The target was a YceI-like domain protein from Prevotella sp. DNF00663.

Target sequence: MVSNIATAQQTIWNNDPAHSQLGFEVKHTNVSRVRGKFDSFHIVAKTSKADYSDAQISLTAQVKSINTGVEMRDNHLRTADFFDVEKFPTLTFKSTRLKKVKKIRGRLTGNLTMHGVTRPVTLDVQFFGIITSPMTKKQVAGFRITGSVNRSDFGIAPQYLPDFIGNTIYITADVEFSPQD

Starting minibinder sequence: VTAREVLNVLREAKKQSPEQFEFVAFIFKLFFGDDDGDDDEPPTADELEAQAEYRELRREFLAQ

In silico complex, binder last:
Amino acid sequence: MVSNIATAQQTIWNNDPAHSQLGFEVKHTNVSRVRGKFDSFHIVAKTSKADYSDAQISLTAQVKSINTGVEMRDNHLRTADFFDVEKFPTLTFKSTRLKKVKKIRGRLTGNLTMHGVTRPVTLDVQFFGIITSPMTKKQVAGFRITGSVNRSDFGIAPQYLPDFIGNTIYITADVEFSPQD
Amino acid sequence: VTAREVLNVLREAKKQSPEQFEFVAFIFKLFFGDDDGDDDEPPTADELEAQAEYRELRREFLAQ
């Protein structure tokens, strides 16, 4: 008789949208870089095992929230020439592994789905620290996630040569996480 | 940020709620636990002490 079944309670943590940014950067004509961000996204981390071996980190971003600071460019990025937001409204990431590289540094591997294509990506995580927020009284942990992808791997804008729009898309996300209420 | 600093936050979280404790405990385990890292350096004496204290706090938490 199993009389002491440990109840695996799912633990959920969320980013703070007011203190989280999902940014990217791409070379333009090899002489400058365009920086942009997605204004609408959320990140959830979930675990239910006591050793956290089942931890999963998930991100969903609304591609229509793309913001490079130029309205006409942002409209073009939403079309079938680029992201085709009518057909592919979201960008998602689902982690498959998070591993310590060294103190305060981790390696986050997962599946990025963008423009209807799923590819594995490996990202670097830097942990900056954790505090108790004077406003919410909850712990807040800060991270920076960096990496890059090739837009060609996702079939994005194949009509543009890399010398005009770079193939490497540099990713920087800055995130504050807290426990869910 | 140091293992000791995170451990101090973990002690504070333990007084608040199970949810807050689990959040800080996960972060400690991930970045300062004794799990094997790809290029991790050996822990310092202070880090070994913090790891031992973490294990005791975790054990107490799971026993409740």

All structures and binding effects described here were predicted by computation, and none was measured.

The first design put tyrosine in place of Ala13 and valine in place of Phe31. With these included, the binder was predicted to fall far short of the reference, the best design so far, here the starting sequence. Phe31, on the binder's second helix, had rested against target Ile104, Arg105, Phe127 and Phe143. Valine probably could not fill that largely hydrophobic site, but the variant gave no reliable pose to examine.

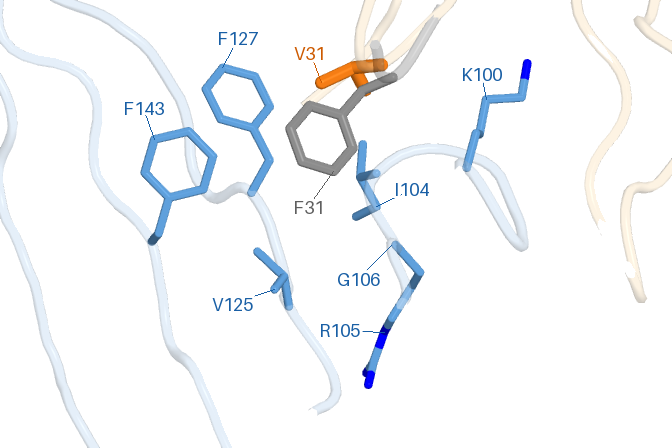
Valine in place of Phe31 near target Ile104, Phe127 and Phe143, with the old side chain gray, the new one orange and target residues blue. Each close-up shows one of several predicted models, with close polar atoms joined by dashes; the text counts only contacts that most of the models share.

The second design had leucine in place of Glu22 and glutamate in place of Asp38. The computed verdict was neutral, and the reference stayed. Leu22 hydrogen-bonded to target Tyr52 through the backbone, lacking a polar side chain. In the binder's acidic loop, Glu38 kept the salt bridge to target Arg107 and traded the one to Lys99 for a backbone hydrogen bond with Val101.

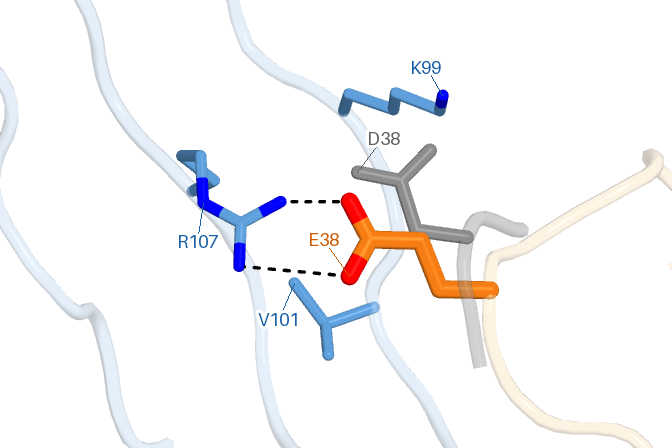
Glutamate in place of Asp38, with target Lys99, Val101 and Arg107.

Introduced together, phenylalanine in place of Leu30 and glutamate in place of Asp38 were a predicted improvement, and this design became the reference. Leu30 had packed only on target Leu98, whereas the broader ring also covered Lys99, Lys100 and Gly106. Binder Phe31 gained a backbone hydrogen bond to target Lys100. Since Glu38 had already appeared in a neutral design, the ring was the likelier cause, although it was not tested alone.

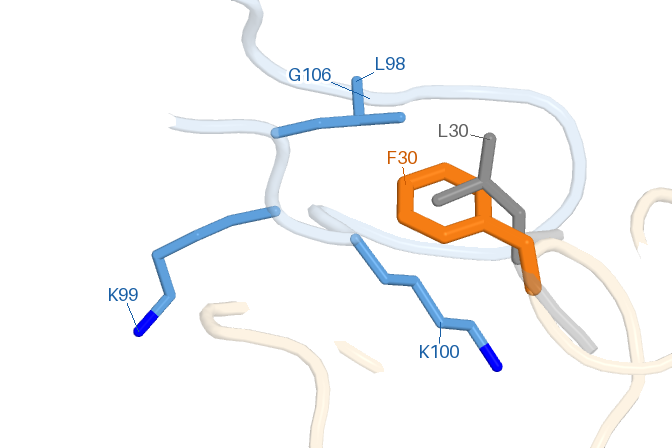
Phenylalanine in place of Leu30, with target Leu98, Lys99, Lys100 and Gly106.

The next design combined valine in place of Ile27, tryptophan in place of Phe31, tyrosine in place of Phe32 and leucine in place of Phe61. Its predicted affinity trailed the reference by a wide margin. Trp31 reached additional target residues, Gly106 and Val125, but Val27 lost Trp13, Tyr32 only grazed Ile104 and Phe127, and the binder's Phe30 lost Gly106. The larger ring may have been accommodated at its neighbors' expense.

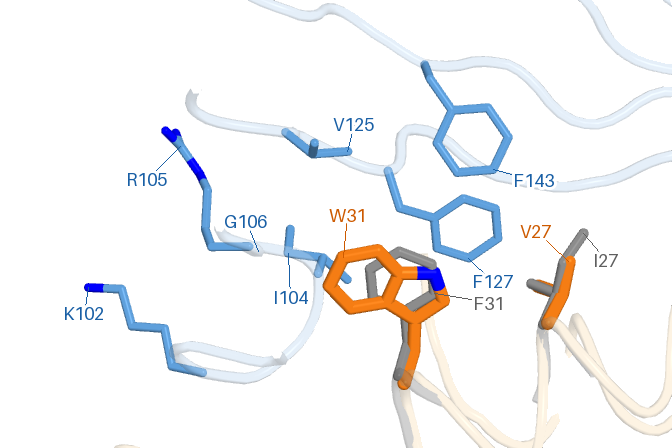
Tryptophan in place of Phe31 and valine in place of Ile27, with target Ile104, Val125, Phe127 and Phe143.

Carrying valine in place of Lys29 and tyrosine in place of Gln64, the modelled complex appeared less stable than the reference. Val29 still lay against target Tyr52, and position 64 made no lasting contact in either form. The contacts did not explain the loss, though valine's low helix propensity could have contributed.

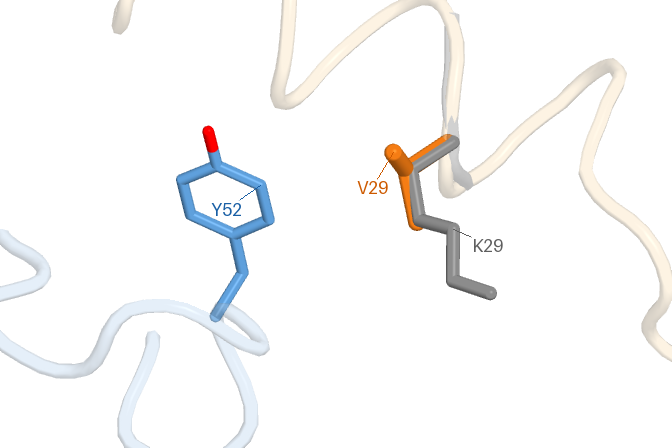
Valine in place of Lys29, with target Tyr52.

The variant with alanine in place of Glu19 and asparagine in place of Gln20 was predicted to bind about as well as the reference, which was retained. Position 19 only brushed the target either way. The shorter amide of Asn20 preserved the packing and hydrogen bond with target Gln139, while binder Gln16 gained hydrogen bonds to Gln139 and the Lys137 backbone.

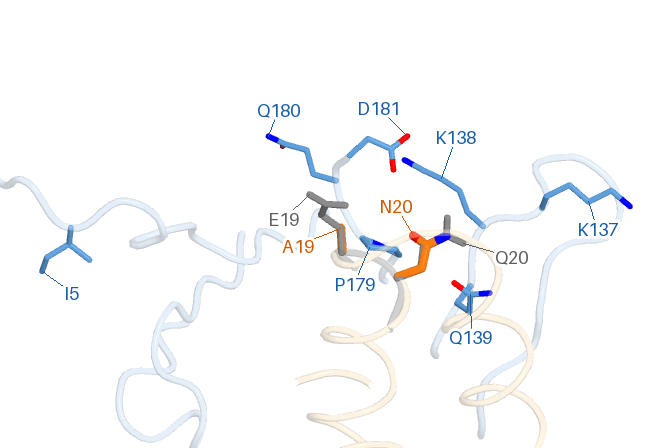
Asparagine in place of Gln20 and alanine in place of Glu19, with target Lys137, Gln139 and Pro179.

With asparagine in place of Gln20, valine in place of Phe30, alanine in place of Glu49 and aspartate in place of Arg58, the binder was expected to underperform the reference. Asn20 kept its contacts, and position 49 had no steady ones. Val30, however, reached only target Leu98, and Asp58 lost the hydrogen bond to Tyr52. The shrunken footprint at position 30 plausibly undid the earlier gain.

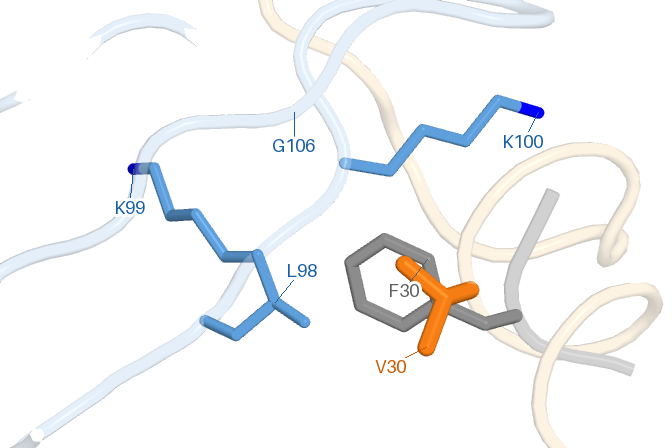
Valine in place of Phe30, with target Leu98, Lys99, Lys100 and Gly106.

Another design placed histidine in place of Glu12, valine in place of Phe23, tryptophan in place of Glu38 and threonine in place of Phe61. The computed effect was strongly destabilizing for binding. Phe23 had been deeply engaged, and valine gave up target Ile130, Ala141, Phe177 and Ser178. Trp38 lost the bonds to target Arg107 and Val101, and His12 the hydrogen bond to Thr132. Both hydrophobic burial and charge pairing were reduced, so no single replacement could be blamed.

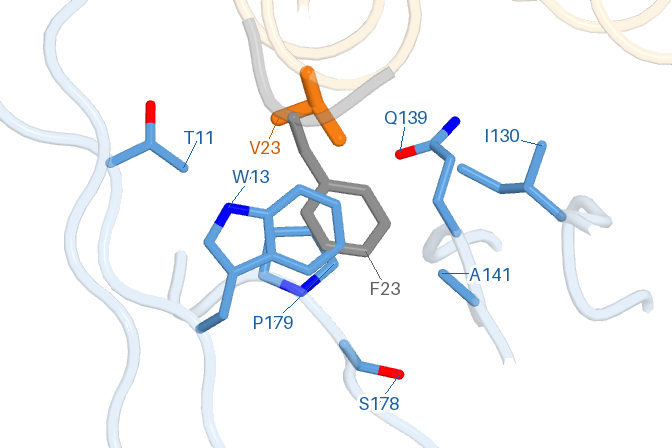
Valine in place of Phe23, with target Trp13, Ile130, Gln139, Ala141 and Pro179.

Leucine in place of Ala13, alanine in place of Glu19, tryptophan in place of Phe31 and tyrosine in place of Phe61 were together a large predicted setback. Leu13 packed on target Gln139, but binder Gln20 lost its hydrogen bond there. Trp31 again reached target Gly106 while binder Phe30 lost it, and the backbone bond to Lys100 disappeared. The repeated pattern suggested that tryptophan crowded this site, although both designs containing it also replaced Phe61.

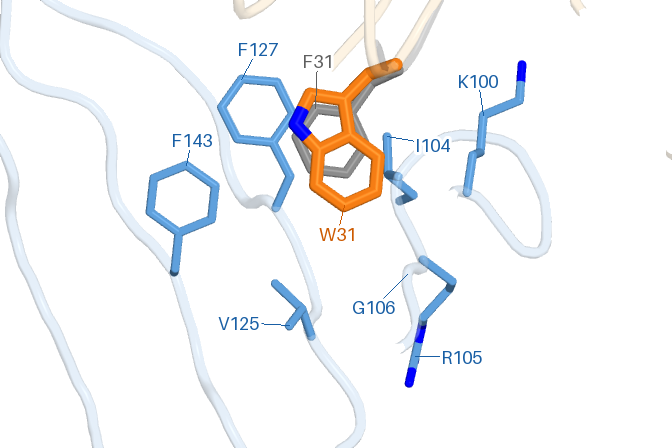
Tryptophan in place of Phe31, with target Lys100, Gly106, Val125, Phe127 and Phe143.

The predicted affinity conferred by asparagine in place of Asp39 and leucine in place of Tyr54 trailed that of the reference. Asn39 kept the backbone hydrogen bond with target Val101, and Leu54 lost only a glancing contact with Tyr52. The contacts explained little, but removing a negative charge may have weakened attraction to this lysine-rich stretch of the target.

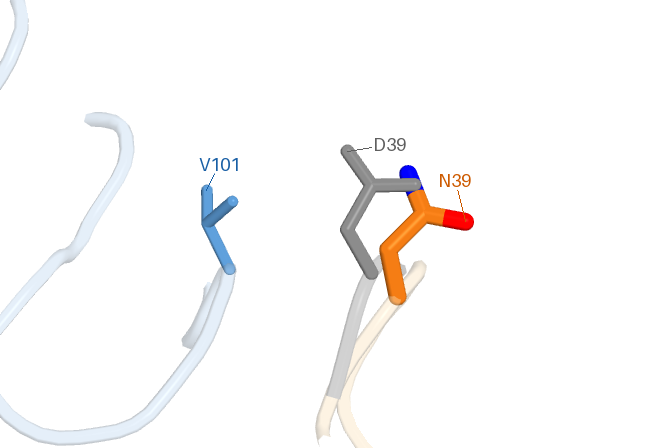
Asparagine in place of Asp39, with target Val101.

Carrying asparagine in place of Ala25 and phenylalanine in place of Lys29, the modelled complex appeared as stable as the reference, which remained unchanged. Asn25 hydrogen-bonded to target Tyr52, and Phe29 packed on both Asp51 and Tyr52. Binder Ile27 meanwhile lost target Trp13, perhaps offsetting what was gained at this loop.

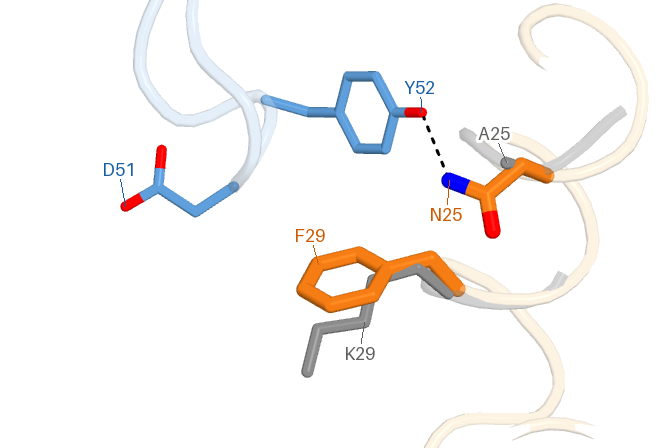
Phenylalanine in place of Lys29 and asparagine in place of Ala25, with target Asp51 and Tyr52.

The variant with glutamine in place of Pro18 and phenylalanine in place of Ile27 was predicted to bind worse. Position 18 had no steady contact with the target. Phe27 added target Ile130, Ala141 and Phe143, but binder Val6 and Phe23 both lost Ile130, and Phe30 lost Gly106. The ring seemed to compete for surface that its neighbors already covered.

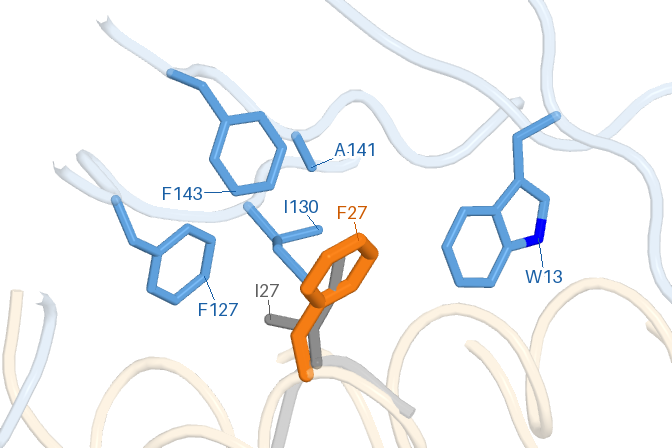
Phenylalanine in place of Ile27, with target Trp13, Phe127, Ile130, Ala141 and Phe143.

With asparagine in place of Gln20, glutamate in place of Asp35, aspartate in place of Glu47 and tyrosine in place of Arg58, the binder was predicted to outbind the reference, and all four were carried forward. Asn20 loosened its hold on target Gln139, while binder Gln16 bonded to Gln139 and the Lys137 backbone. Glu35 and Glu38 gained backbone hydrogen bonds with target Lys100. Asp47 kept the salt bridge to target Lys103, and Tyr58 gave up the bond to Tyr52. Better seating of the acidic loop may have helped, but no replacement was isolated.

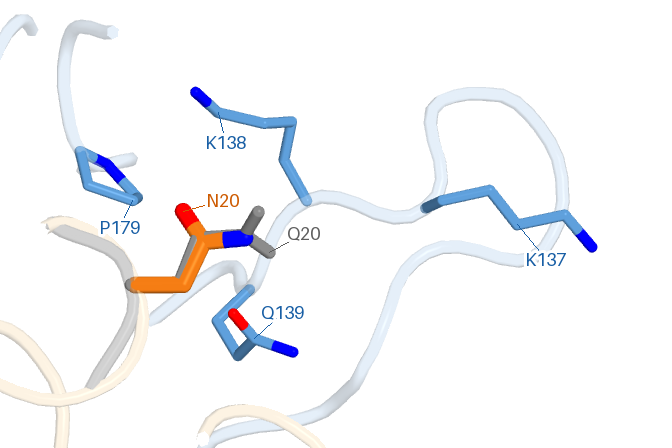
Asparagine in place of Gln20, with target Lys137, Lys138, Gln139 and Pro179.

The next design had glutamine in place of Glu12, tyrosine in place of Gln16, lysine in place of Glu19 and leucine in place of Ile27. The computed verdict was destabilizing for binding. Gln12, Lys19 and Leu27 kept their predecessors' contacts, while Tyr16 exchanged its hydrogen bonds for packing on target Lys137. Those lost bonds, leucine's different shape or the added positive charge near a basic surface could each have mattered.

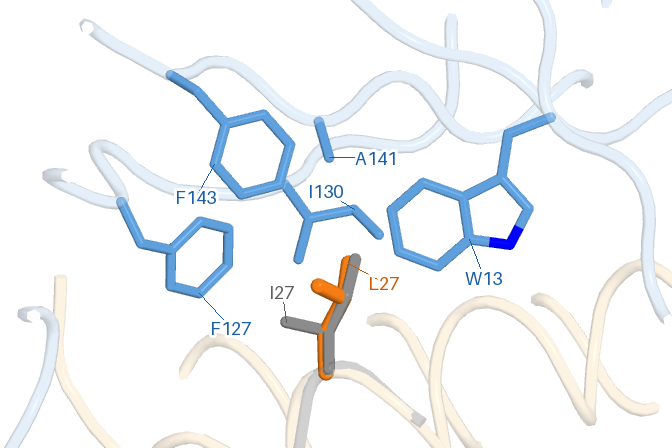
Leucine in place of Ile27, with target Trp13, Phe127 and Phe143.

Glutamate in place of Gln16, arginine in place of Glu22, tyrosine in place of Phe30 and glutamate in place of Asp47 were together a severe predicted setback. Tyr30 hydrogen-bonded to the backbone of target Lys99 and Lys100 but lost Tyr52, and binder Ile27 lost target Trp13. Glu16 gave up its hydrogen bonds, Arg22 put a positive charge where glutamate had lain against target Lys49, and Glu47 kept its salt bridge. The new hydroxyl may have shifted the helix, though the charge changes offered another explanation.

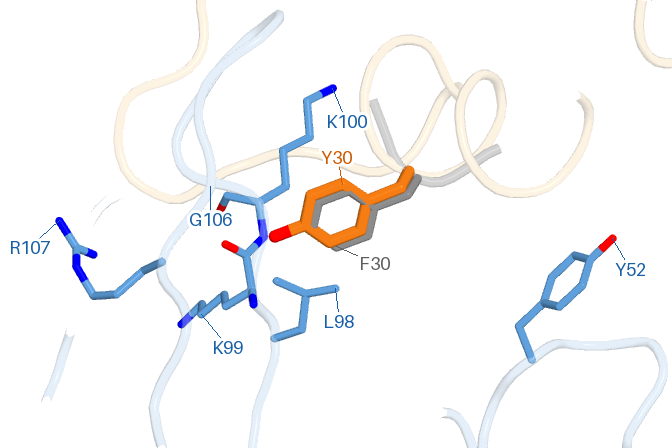
Tyrosine in place of Phe30, with target Tyr52, Leu98, Lys99, Lys100 and Gly106.

The predicted affinity with isoleucine in place of Val6, methionine in place of Glu12, alanine in place of Gln16 and serine in place of Asp40 roughly equalled that of the reference, which stood. Ile6 still packed on target Phe127 and Ile130. The hydrogen bonds from positions 12 and 16 vanished, though binder Asn20 gained one to the target's Gln139 backbone. Ser40 lost the salt bridge to target Lys100 but kept the backbone bond with Val101. These polar side chains therefore looked dispensable, weakening the case for blaming the earlier losses on Gln16.

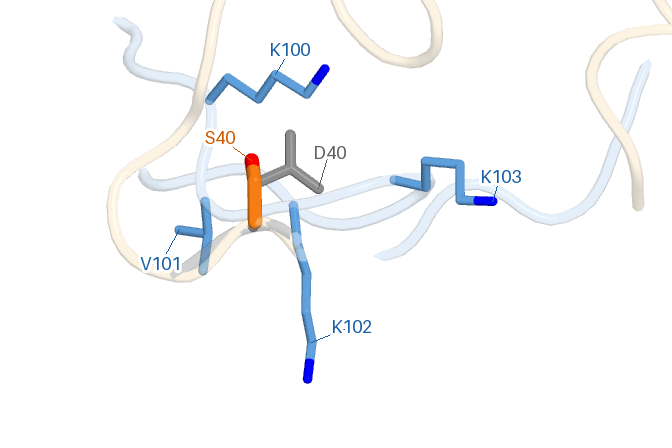
Serine in place of Asp40, with target Lys100, Val101, Lys102 and Lys103.

Carrying glutamine in place of Asn20, glutamine in place of Glu22, aspartate in place of Glu35 and aspartate in place of Glu38, the modelled complex appeared less stable than the reference. Gln20 packed on target Gln139, and Gln22 lost contact with Lys49. Asp35 bonded to target Tyr52 and Asp38 regained the salt bridge to Lys99, but both lost their backbone bonds with Lys100, which may have been the more valuable interactions.

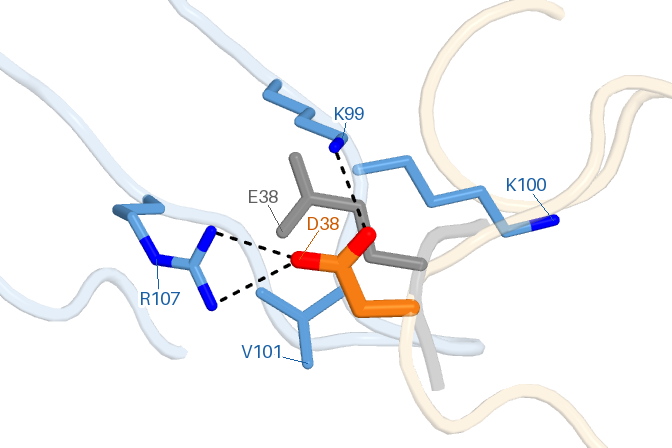
Aspartate in place of Glu38, with target Lys99, Lys100, Val101 and Arg107.

The variant with alanine in place of Val9, alanine in place of Glu19, glutamate in place of Asn20 and aspartate in place of Glu38 was predicted to bind about as well, leaving the reference unchanged. Ala9 kept target Ile130 but lost Ile131, and Ala19 stayed peripheral. Glu20 formed a salt bridge with target Lys138 but approached the like-charged Asp181. Here, with binder Glu35 present, Asp38 retained its backbone bond with target Lys100, suggesting that either acid could serve at position 38.

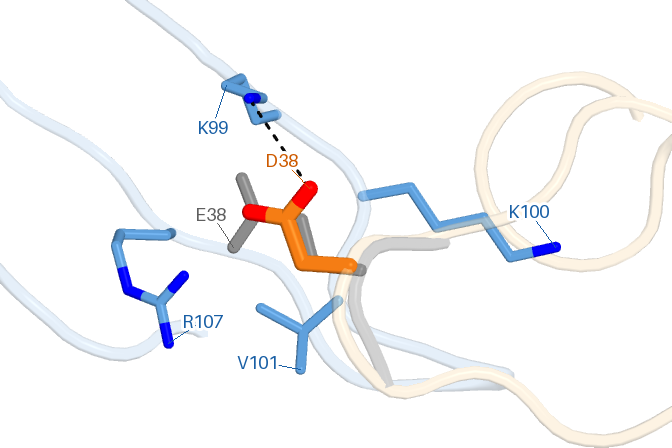
Aspartate in place of Glu38, shown with target Lys99, Lys100, Val101 and Arg107.

The best design overall was the thirteenth, which held Asn20, Phe30, Glu35, Glu38, Asp47 and Tyr58. It had a confidently modelled interface and was predicted to bind far better than the starting binder.

Its sequence was: VTAREVLNVLREAKKQSPENFEFVAFIFKFFFGDEDGEDDEPPTADDLEAQAEYRELYREFLAQ

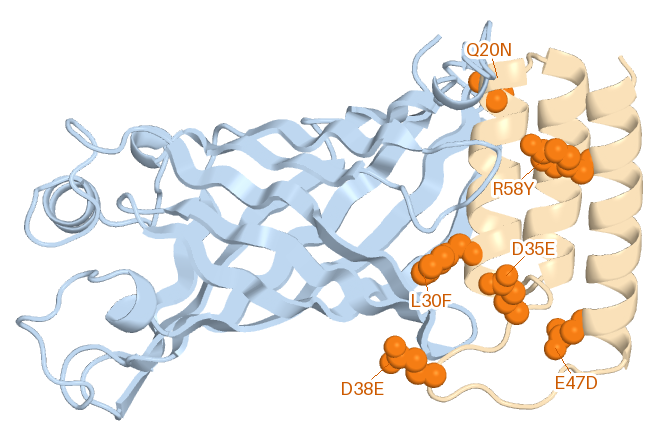
The whole final complex, with the target pale blue, the binder pale orange and side chains that differ from the start as orange spheres.

The predictions favored a closely fitted hydrophobic face on the binder's second helix. Phe23 lay against target Trp13, Ile130 and Phe177, Ile27 against Trp13, Phe127 and Phe143, Phe30 across Leu98 to Lys100, and Phe31 and Phe32 against Ile104 and Phe127. Beside this face, they favored an acidic binder loop, with positions 35 and 38 to 40 making backbone hydrogen bonds to target Lys100 and Val101, and an acid at 38 pairing with Arg107. Binder positions 12, 16, 19 and 20 appeared more tolerant.

Although replacements were always tested in groups, the predictions argued against valine at binder positions 23, 27, 30 and 31, leucine or phenylalanine at 27, tyrosine at 30, tryptophan at 31, and removal of the charge at 38 or 39. They favored side chains that filled their own sites without displacing their neighbors, since extra contacts alone did not ensure better computed binding.